# A nanobody against a Bacteroidota HPt domain

The binder covers a mostly helical surface of an HPt domain-containing protein from unclassified Bacteroidota, where hydrophobic side chains lie beside a stretch rich in charged ones. All structures and binding effects described here are model predictions, and experiments might show something different.

Target sequence: MSTQEPKPYNLKKLSGFLGDDPQQVVEMIGLFLETIPPELVLLKENAARGCFDEVATIAHRIKPSLDVFDLQQAMKVIRTLELFSKDGATQREVPALVEELTVTLQYALKIMADELRH

Starting nanobody, 121 residues: QVQLQESGGGLVQAGGSLRLSCTYSGQPVDPYLSGWFRQAPGKERETVATINPQADFTQYADAVKGRFTISRDNAKDTVYLEMNSLKPEDTAVYYCASLTTDDDEPAEINWGQGTQVTVSS

A model of the two together, with the target as the first chain:
Amino acid sequence: MSTQEPKPYNLKKLSGFLGDDPQQVVEMIGLFLETIPPELVLLKENAARGCFDEVATIAHRIKPSLDVFDLQQAMKVIRTLELFSKDGATQREVPALVEELTVTLQYALKIMADELRH
Amino acid sequence: QVQLQESGGGLVQAGGSLRLSCTYSGQPVDPYLSGWFRQAPGKERETVATINPQADFTQYADAVKGRFTISRDNAKDTVYLEMNSLKPEDTAVYYCASLTTDDDEPAEINWGQGTQVTVSS
């Protein structure tokens, strides 16, 4: 491949806070990989049930992790998701946004998990 | 903006103990990570210990493992550093810091003003 997409995440903020210690960064990545997939399941379930207050709550809860790992594309989607979930005029768009967020994050999680194994 | 206030520093004899406190306030008040850092004269600032909001992730610098304990009280918006078996090499300015997020700005590190810890022989 002569062209490579930029990584969907950036560890500079996290690594700087953790003293540039690779083991501490790896442990935080592991925690992220454990906690995000269950949150995505909850997002999909609540969006399907029309529980938009809960979608907004979940989006708000996971957004800090996306920011710290500098997941810029996921951050754009989740900000829109949280906003649209709180407004009845936009709530019909929420299932599509949850799907977009899921695809975006699953790609990032795969890349992060691959980096840990190698 | 998150504001951080350290307390508990001072002068102590080697083998002694101190407890540092860091109280944070302002908006947002939910840091993603909190930590204690130190800078000895002529040295780079280094991470001493870090903790997440749920207190199920803690990390320590090798030099302090087994002697220092980081903890938090979310009801009081306070992070503590219990320092036991202190050595002269622990002499430094200790800073608390938080890695916080904001809807409008990228995550950033906020620093306290620092508190002096001096361990005499």
């Amino acid at each position: 491949m002569s062209t490579q997409e930029p990584k969907p995440y950036n560890l500079k903020k996290l690594s700087g806070f953790l003293g540039d210690d690779p083991q501490q960064v790896v442990e935080m990545i592991g925690l992220f990989l454990e906690t995000i997939p269950p949150e995505l399941v909850l997002l999909k379930e609540n969006a399907a049930r029309g529980c938009f207050d809960e979608v907004a709550t979940i989006a708000h809860r996971i957004k800090p992790s996306l920011d710290v790992f500098d997941l810029q594309q996921a951050m754009k989607v989740i900000r829109t998701l949280e906003l649209f979930s709180k407004d009845g005029a936009t709530q019909r768009e929420v299932p599509a946004l949850v799907e977009e967020l899921t695809v975006t994050l699953q790609y990032a999680l795969k890349i992060m998990a691959d980096e840990l194994r190698h | 903006q998150v504001q951080l206030q350290e307390s508990g520093g001072g002068l102590v004899q080697a083998g002694g103990s101190l407890r540092l406190s860091c109280t944070y306030s302002g908006q947002p008040v939910d840091p993603y990570l909190s930590g204690w850092f130190r800078q000895a004269p002529g040295k780079e600032r280094e991470t001493v210990a870090t903790i997440n909001p749920q207190a199920d992730f803690t990390q320590y610098a090798d030099a302090v493992k087994g002697r220092f304990t980081i903890s938090r009280d979310n009801a009081k918006d306070t992070v503590y550093l219990e320092m036991n078996s202190l050595k002269p090499e622990d002499t430094a300015v200790y800073y608390c810091a938080s890695l916080t997020t904001d809807d409008d700005e990228p995550a950033e590190i906020n620093w306290g003003q620092g508190t002096q810890v001096t361990v005499s022989s």

Numbering runs sequentially along each chain and follows no antibody scheme. The target's hydrophobic side includes F17, L18, M28 and V68, and its charged side includes K13, K63, D67 and R79. All of these lie in helices, while G19 and D70 lie in loops. Each mutant is built on the running best and compared with it, and every substitution is in the binder.

## L99W

Following L99W, the binder is predicted to bind more weakly. In CDR3, L99 rests against target F17 and V68, whereas the tryptophan mutant cannot be placed reliably on the target. The rigid indole is probably too large for the space leucine occupies. The starting design remains the running best.

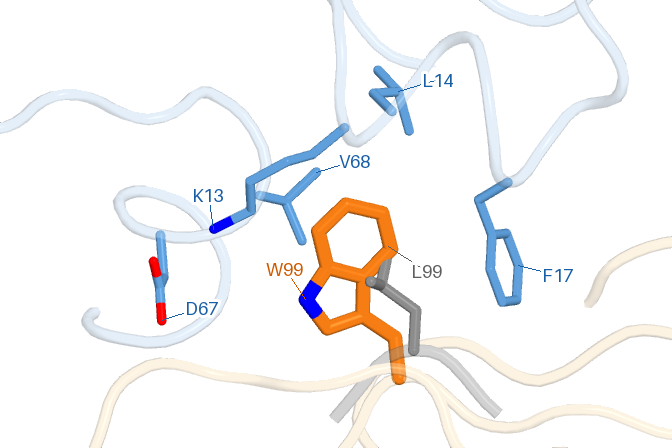
L99W beside target K13, L14, F17, D67 and V68, with the old side chain in gray, the new one in orange and target residues in blue. Each close-up shows one of several predicted models, with close polar atoms joined by dashes; the description keeps to bonds found in a majority of the models.

## S34A/D103L

Given S34A/D103L, the mutant is expected to fall short of the running best. Position 34 in CDR1 only grazes target F17 as either residue. In CDR3, D103 forms a salt bridge with target K63, though it also lies near the like-charged E82. Leucine keeps the backbone hydrogen bond to target R79 but offers K63 only nonpolar contact.

Binder T47 also loses its hydrogen bond to target G19, and binder A107 leaves target V68. The missing salt bridge is a plausible cost, but the substitutions are not separated.

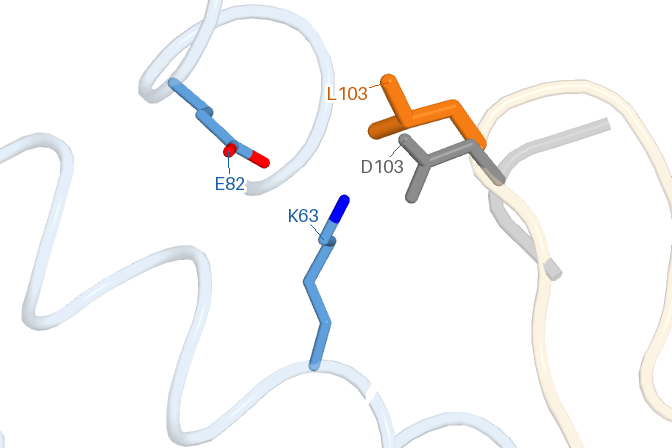
D103L with target K63 and E82.

## T50W/D103Y

For T50W/D103Y, the modelled interface binds worse. T50 in CDR2 sits against target F17 and L18, and D103 pairs with target K63. With aromatics at both positions, no dependable pose emerges. Crowding at 50, loss of charge at 103, or both could be responsible.

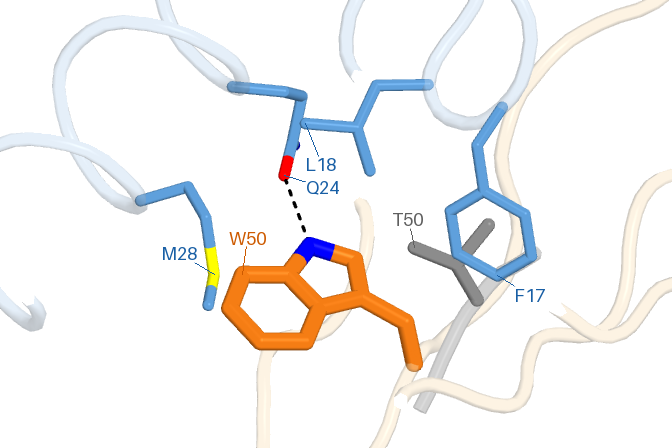
T50W with target F17, L18, Q24 and M28.

## S34P

S34P likely disfavors complex formation, and by a wide margin. S34 makes only marginal contact with target F17, yet the proline mutant has no credible docking. Proline removes a backbone NH and restricts the chain, so it may distort the strand that supports CDR1.

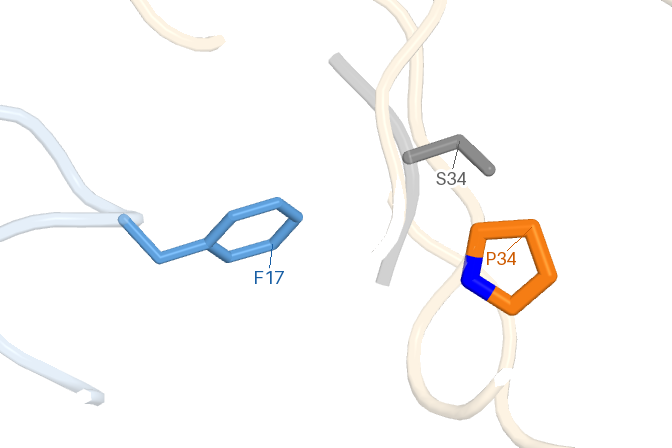
S34P with target F17.

## L33M/T101S

With L33M/T101S, predicted affinity goes up. In CDR1, methionine keeps leucine's contacts with target F17 and M28 and also reaches V68. In CDR3, T101 leans on target P64 and D67, whereas serine hydrogen-bonds to D67 through its side chain and to D67 and R79 through its backbone.

The pose shifts. Binder D30 gains a salt bridge with target K63, binder P31 and P53 meet target P64, and binder Y32 leaves target M28, P64 and S65. A flexible hydrophobe and a small hydroxyl may suit their respective surfaces, though this mutant alone cannot divide the credit. It becomes the running best, and both substitutions carry forward.

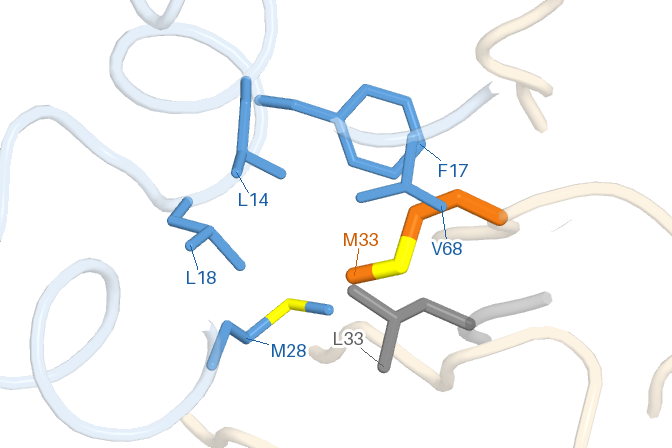
L33M with target L14, F17, L18, M28 and V68.

## A97I

When it comes to A97I, predicted binding gets much worse. A97, at the base of CDR3, touches target F17 with its methyl group. Isoleucine leaves the complex without a trustworthy pose, which suggests there is little spare room beside that ring.

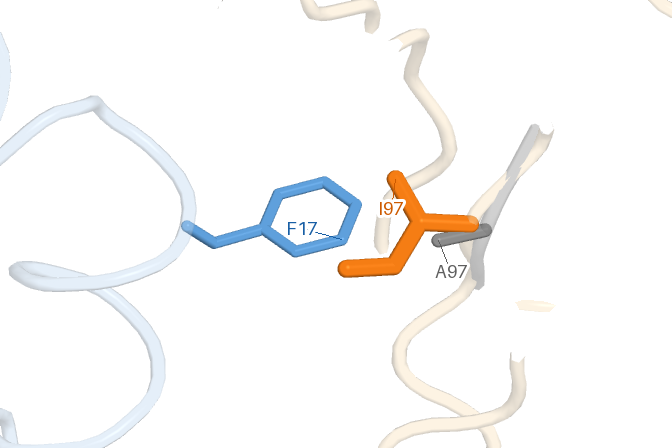
A97I, laid onto the earlier design's pose, with target F17.

## A97L

Following A97L, the binder is predicted to bind far more weakly. Leucine branches further from the backbone than isoleucine, but it too replaces alanine's contact with target F17 with an unresolved pose. Size therefore seems a likelier problem than the position of the branch.

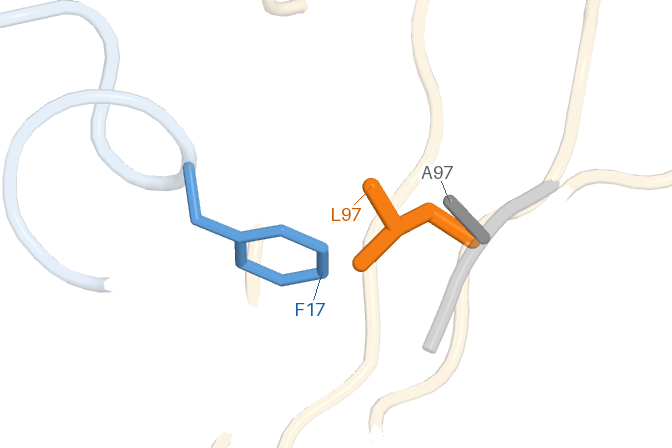
A97L, laid onto the earlier design's pose, with target F17.

## I109F

Given I109F, the mutant is expected to bind less well than the running best. Both residues at this CDR3 position contact target F17. Elsewhere, binder D30 loses its salt bridge to target K63, binder T47 its hydrogen bond to the F17 backbone, and binder P53 its contact with target V68. The larger ring may nudge the binder out of register while keeping its own contact.

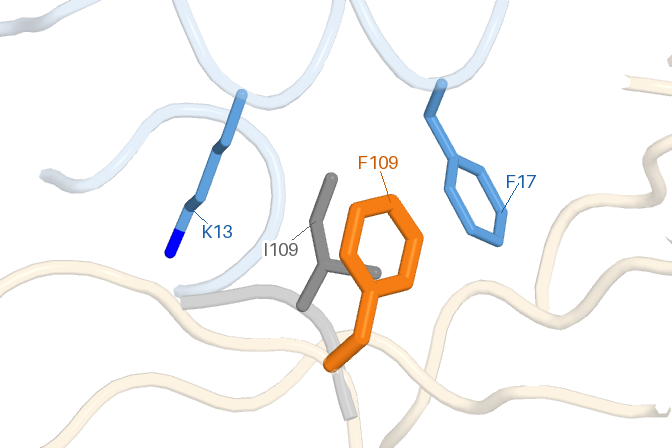
I109F with target K13 and F17.

## L99F/P106L

For L99F/P106L, the computed interface binds much worse. In the running best, L99 nestles against target K13, L14 and F17, while P106 in CDR3 only brushes target D70 and Q72. The mutant has no reliable placement. An aromatic at 99 may crowd the site, as proposed for tryptophan, but removing the proline could also loosen the loop.

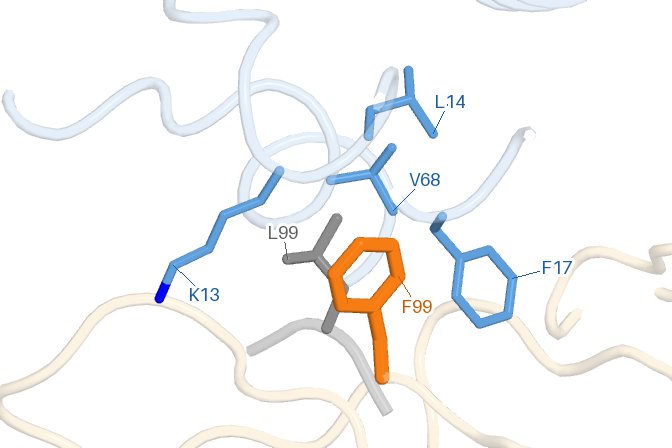
L99F with target K13, L14, F17 and V68.

## T50G/L99E

T50G/L99E likely disfavors complex formation heavily. Both original residues contact target F17, with T50 also meeting L18 and L99 meeting K13 and L14, and no convincing pose survives their replacement. Glycine removes a side chain and glutamate brings charge into a largely nonpolar site, so either could be costly.

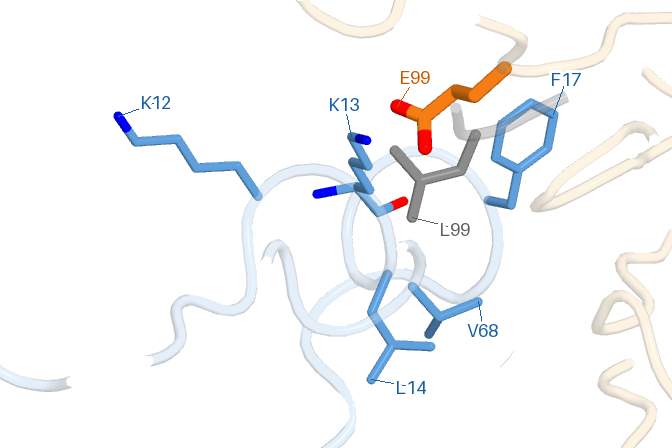
L99E with target K12, K13, L14, F17 and V68.

## S101T

With S101T, predicted affinity goes down. This reversion keeps M33 and so isolates position 101. Serine's hydrogen bonds to target D67 and R79 give way to threonine's packing against P64 and D67. Binder Y32 returns to target P64 and S65, while the D30 salt bridge to target K63 and the M33 contact with target V68 disappear.

Serine thus contributes in this background, perhaps because threonine's extra methyl obstructs the hydrogen-bonded arrangement. The separate value of M33 remains unknown.

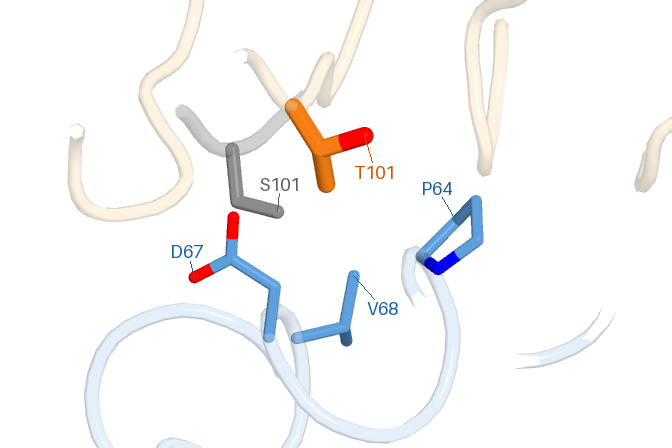
S101T with target P64, D67 and V68, the old binder laid onto the new pose.

## T100D/A107M

As for T100D/A107M, predicted binding gets worse. Position 100 in CDR3 only skims target D67 before and after, but aspartate brings a like charge near it. A107 uses its backbone to hydrogen-bond to target K13 and D70. Methionine instead spreads over K13, P64, D67 and V68, with a backbone bond to D67.

The pose moves, binder D103 replaces D30 as the partner of target K63, and binder P31 and P53 leave target P64. Either charge repulsion or the long side chain might outweigh the added packing.

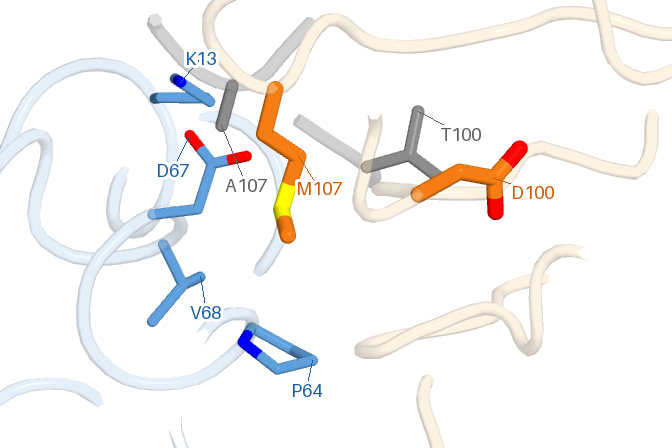
T100D/A107M with target K13, P64, D67 and V68, the old binder laid onto the new pose.

## T50S

Following T50S, the binder is predicted to hold the target more weakly. Serine keeps the contact with target F17 but loses L18, which suggests that threonine's methyl fills useful space. Binder D30 also loses target K63, binder L99 loses target L14, and binder S101 loses its backbone bond to target D67. The same methyl removal that is favored at 101 is disfavored on this hydrophobic patch.

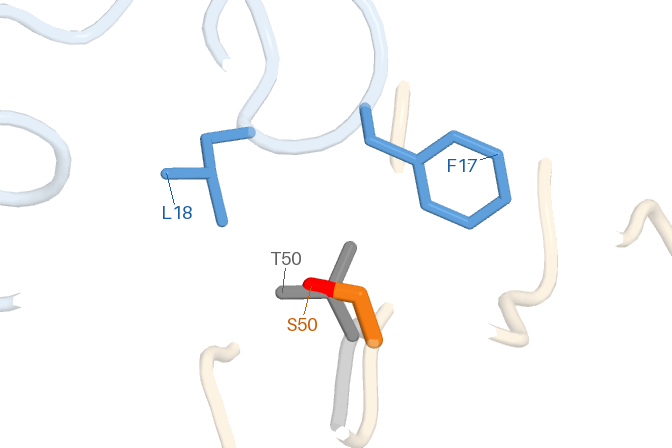
T50S with target F17 and L18.

## D30L/L99V

Given D30L/L99V, the mutant is expected to fall far short of the running best. Leucine at 30 in CDR1 cannot form the salt bridge with target K63, and valine at 99 may be too short to span target K13, L14 and F17. The pose is too uncertain to show which matters more.

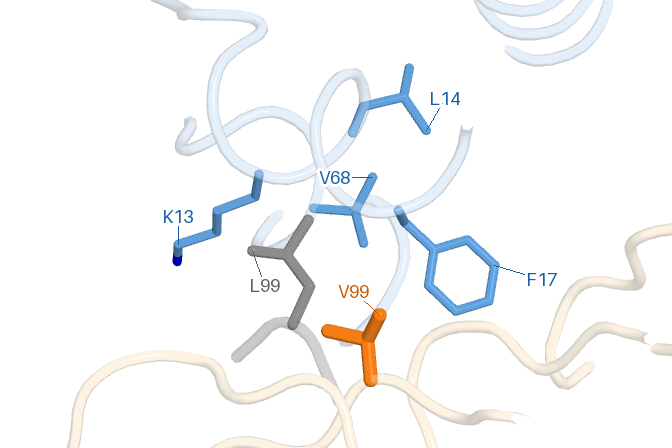
L99V with target K13, L14, F17 and V68.

## F57Q/T100P

For F57Q/T100P, the modelled interface binds far worse. F57 in CDR2 covers target L18, Q24 and M28, while T100 lies at the fringe of target D67. The mutant finds no well-defined binding position. Glutamine gives up a broad nonpolar face and proline constrains CDR3 just before S101, so the cause may lie in either loop.

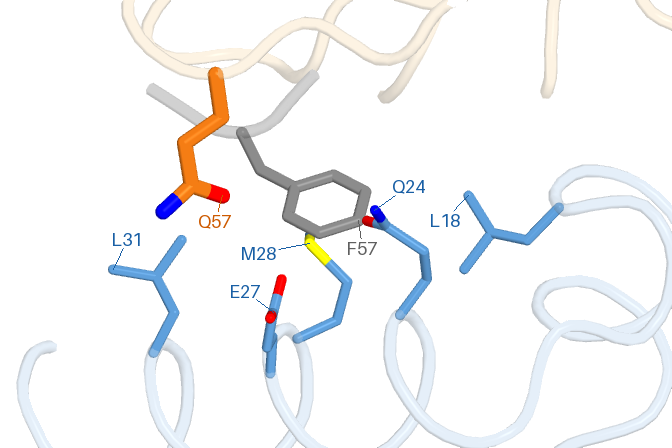
F57Q with target L18, Q24, E27, M28 and L31.

## L99N/D102L

L99N/D102L likely disfavors complex formation strongly. Asparagine places a polar amide where leucine meets target K13, L14 and F17, and D102 in CDR3 has only a glancing contact with target R79 to lose. The resulting pose is unreliable. Suspicion falls on position 99, although a contribution from D102L cannot be excluded.

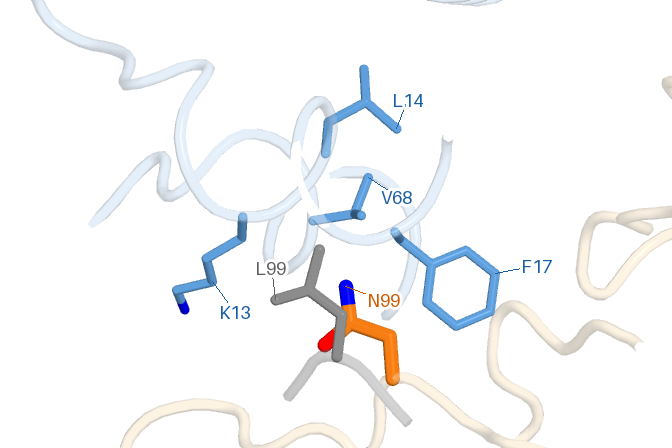
L99N with target K13, L14, F17 and V68.

## A107V

With A107V, predicted affinity goes up sharply. Valine keeps alanine's backbone hydrogen bonds to target K13 and D70 and extends its packing from D70 to K13 and D67. Binder T100 gains a hydrogen bond to target D67, binder S101 gains a side-chain bond to target R79, and binder T47 meets target L18. Binder P31, P53 and D103 lose packing against target P64, V68 and R79, respectively.

A compact branched side chain seems to fill the space along these charged residues without displacing the loop, which the longer methionine may have done. This mutant becomes the running best.

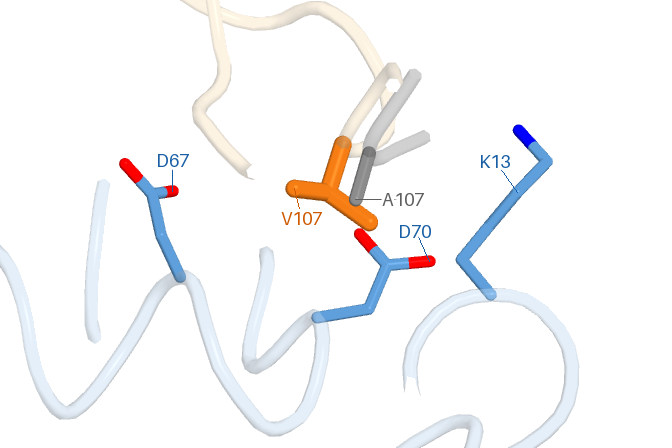
A107V with target K13, D67 and D70.

## P53L/T100I

When it comes to P53L/T100I, predicted binding gets much worse. P53 in CDR2 rests on target P64 and T100 hydrogen-bonds to target D67, but neither replacement keeps a consistent contact. Binder Y32 returns to target M28, P64 and S65, while binder M33, A97 and L99 lose target V68, F17 and K13, respectively. Losing the hydroxyl, the proline's rigidity or both may unsettle the interface.

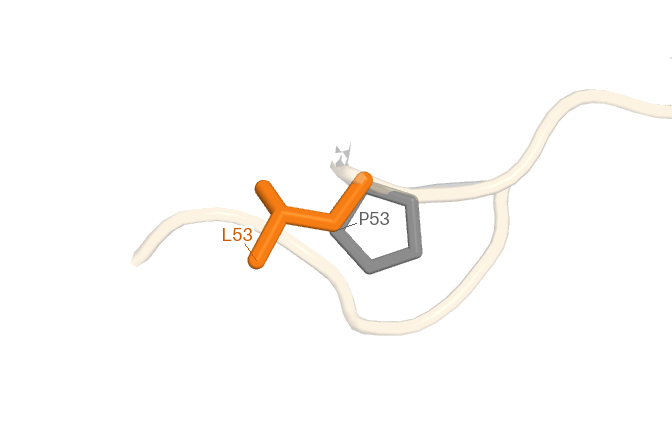
P53L, the old binder laid onto the new pose, with no target residue near enough to draw.

## What this target wants from a binder

The best design overall is L33M/T101S/A107V. It has a confidently modelled interface and is predicted to bind far better than the start.

Final sequence: QVQLQESGGGLVQAGGSLRLSCTYSGQPVDPYMSGWFRQAPGKERETVATINPQADFTQYADAVKGRFTISRDNAKDTVYLEMNSLKPEDTAVYYCASLTSDDDEPVEINWGQGTQVTVSS

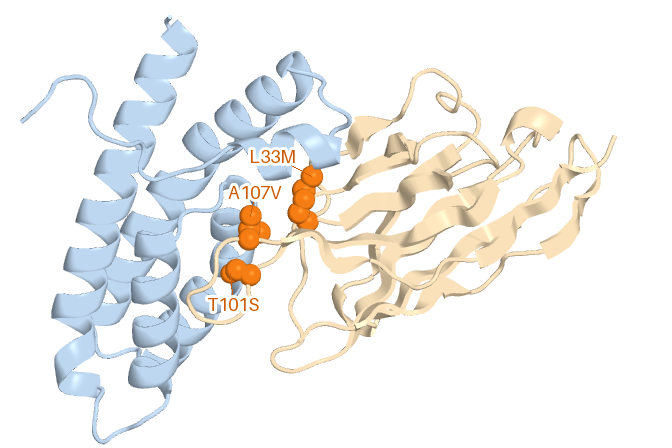
The final complex, with the target in pale blue, the binder in pale orange and the side chains that differ from the start as orange spheres.

The predictions favor a close, mostly nonpolar fit around target F17, supplied by binder M33, F37, T50, A97, L99 and I109, with framework T47 hydrogen-bonding to the backbone of target F17 and G19. They favor alanine at 97, threonine at 50 and isoleucine at 109. Leucine is the safest choice at 99, where every mutant loses its pose, although only tryptophan is tested alone. Binder F57 and Q59 extend the cover over target L18 and Q24.

On the charged side, the predictions favor small residues that preserve hydrogen bonds: serine at 101 for target D67 and R79, and valine at 107 for target K13, D67 and D70. Binder T100 adds a hydrogen bond to D67, and binder E108 forms a salt bridge with K13. A salt bridge to target K63 comes and goes, and is not among the final design's main contacts.

The predictions argue against added bulk beside target F17, proline at binder position 34 and removal of the methyl at 50. On the weaker evidence of paired substitutions, they also discourage polar residues at 99 and replacement of P53, F57 or T100.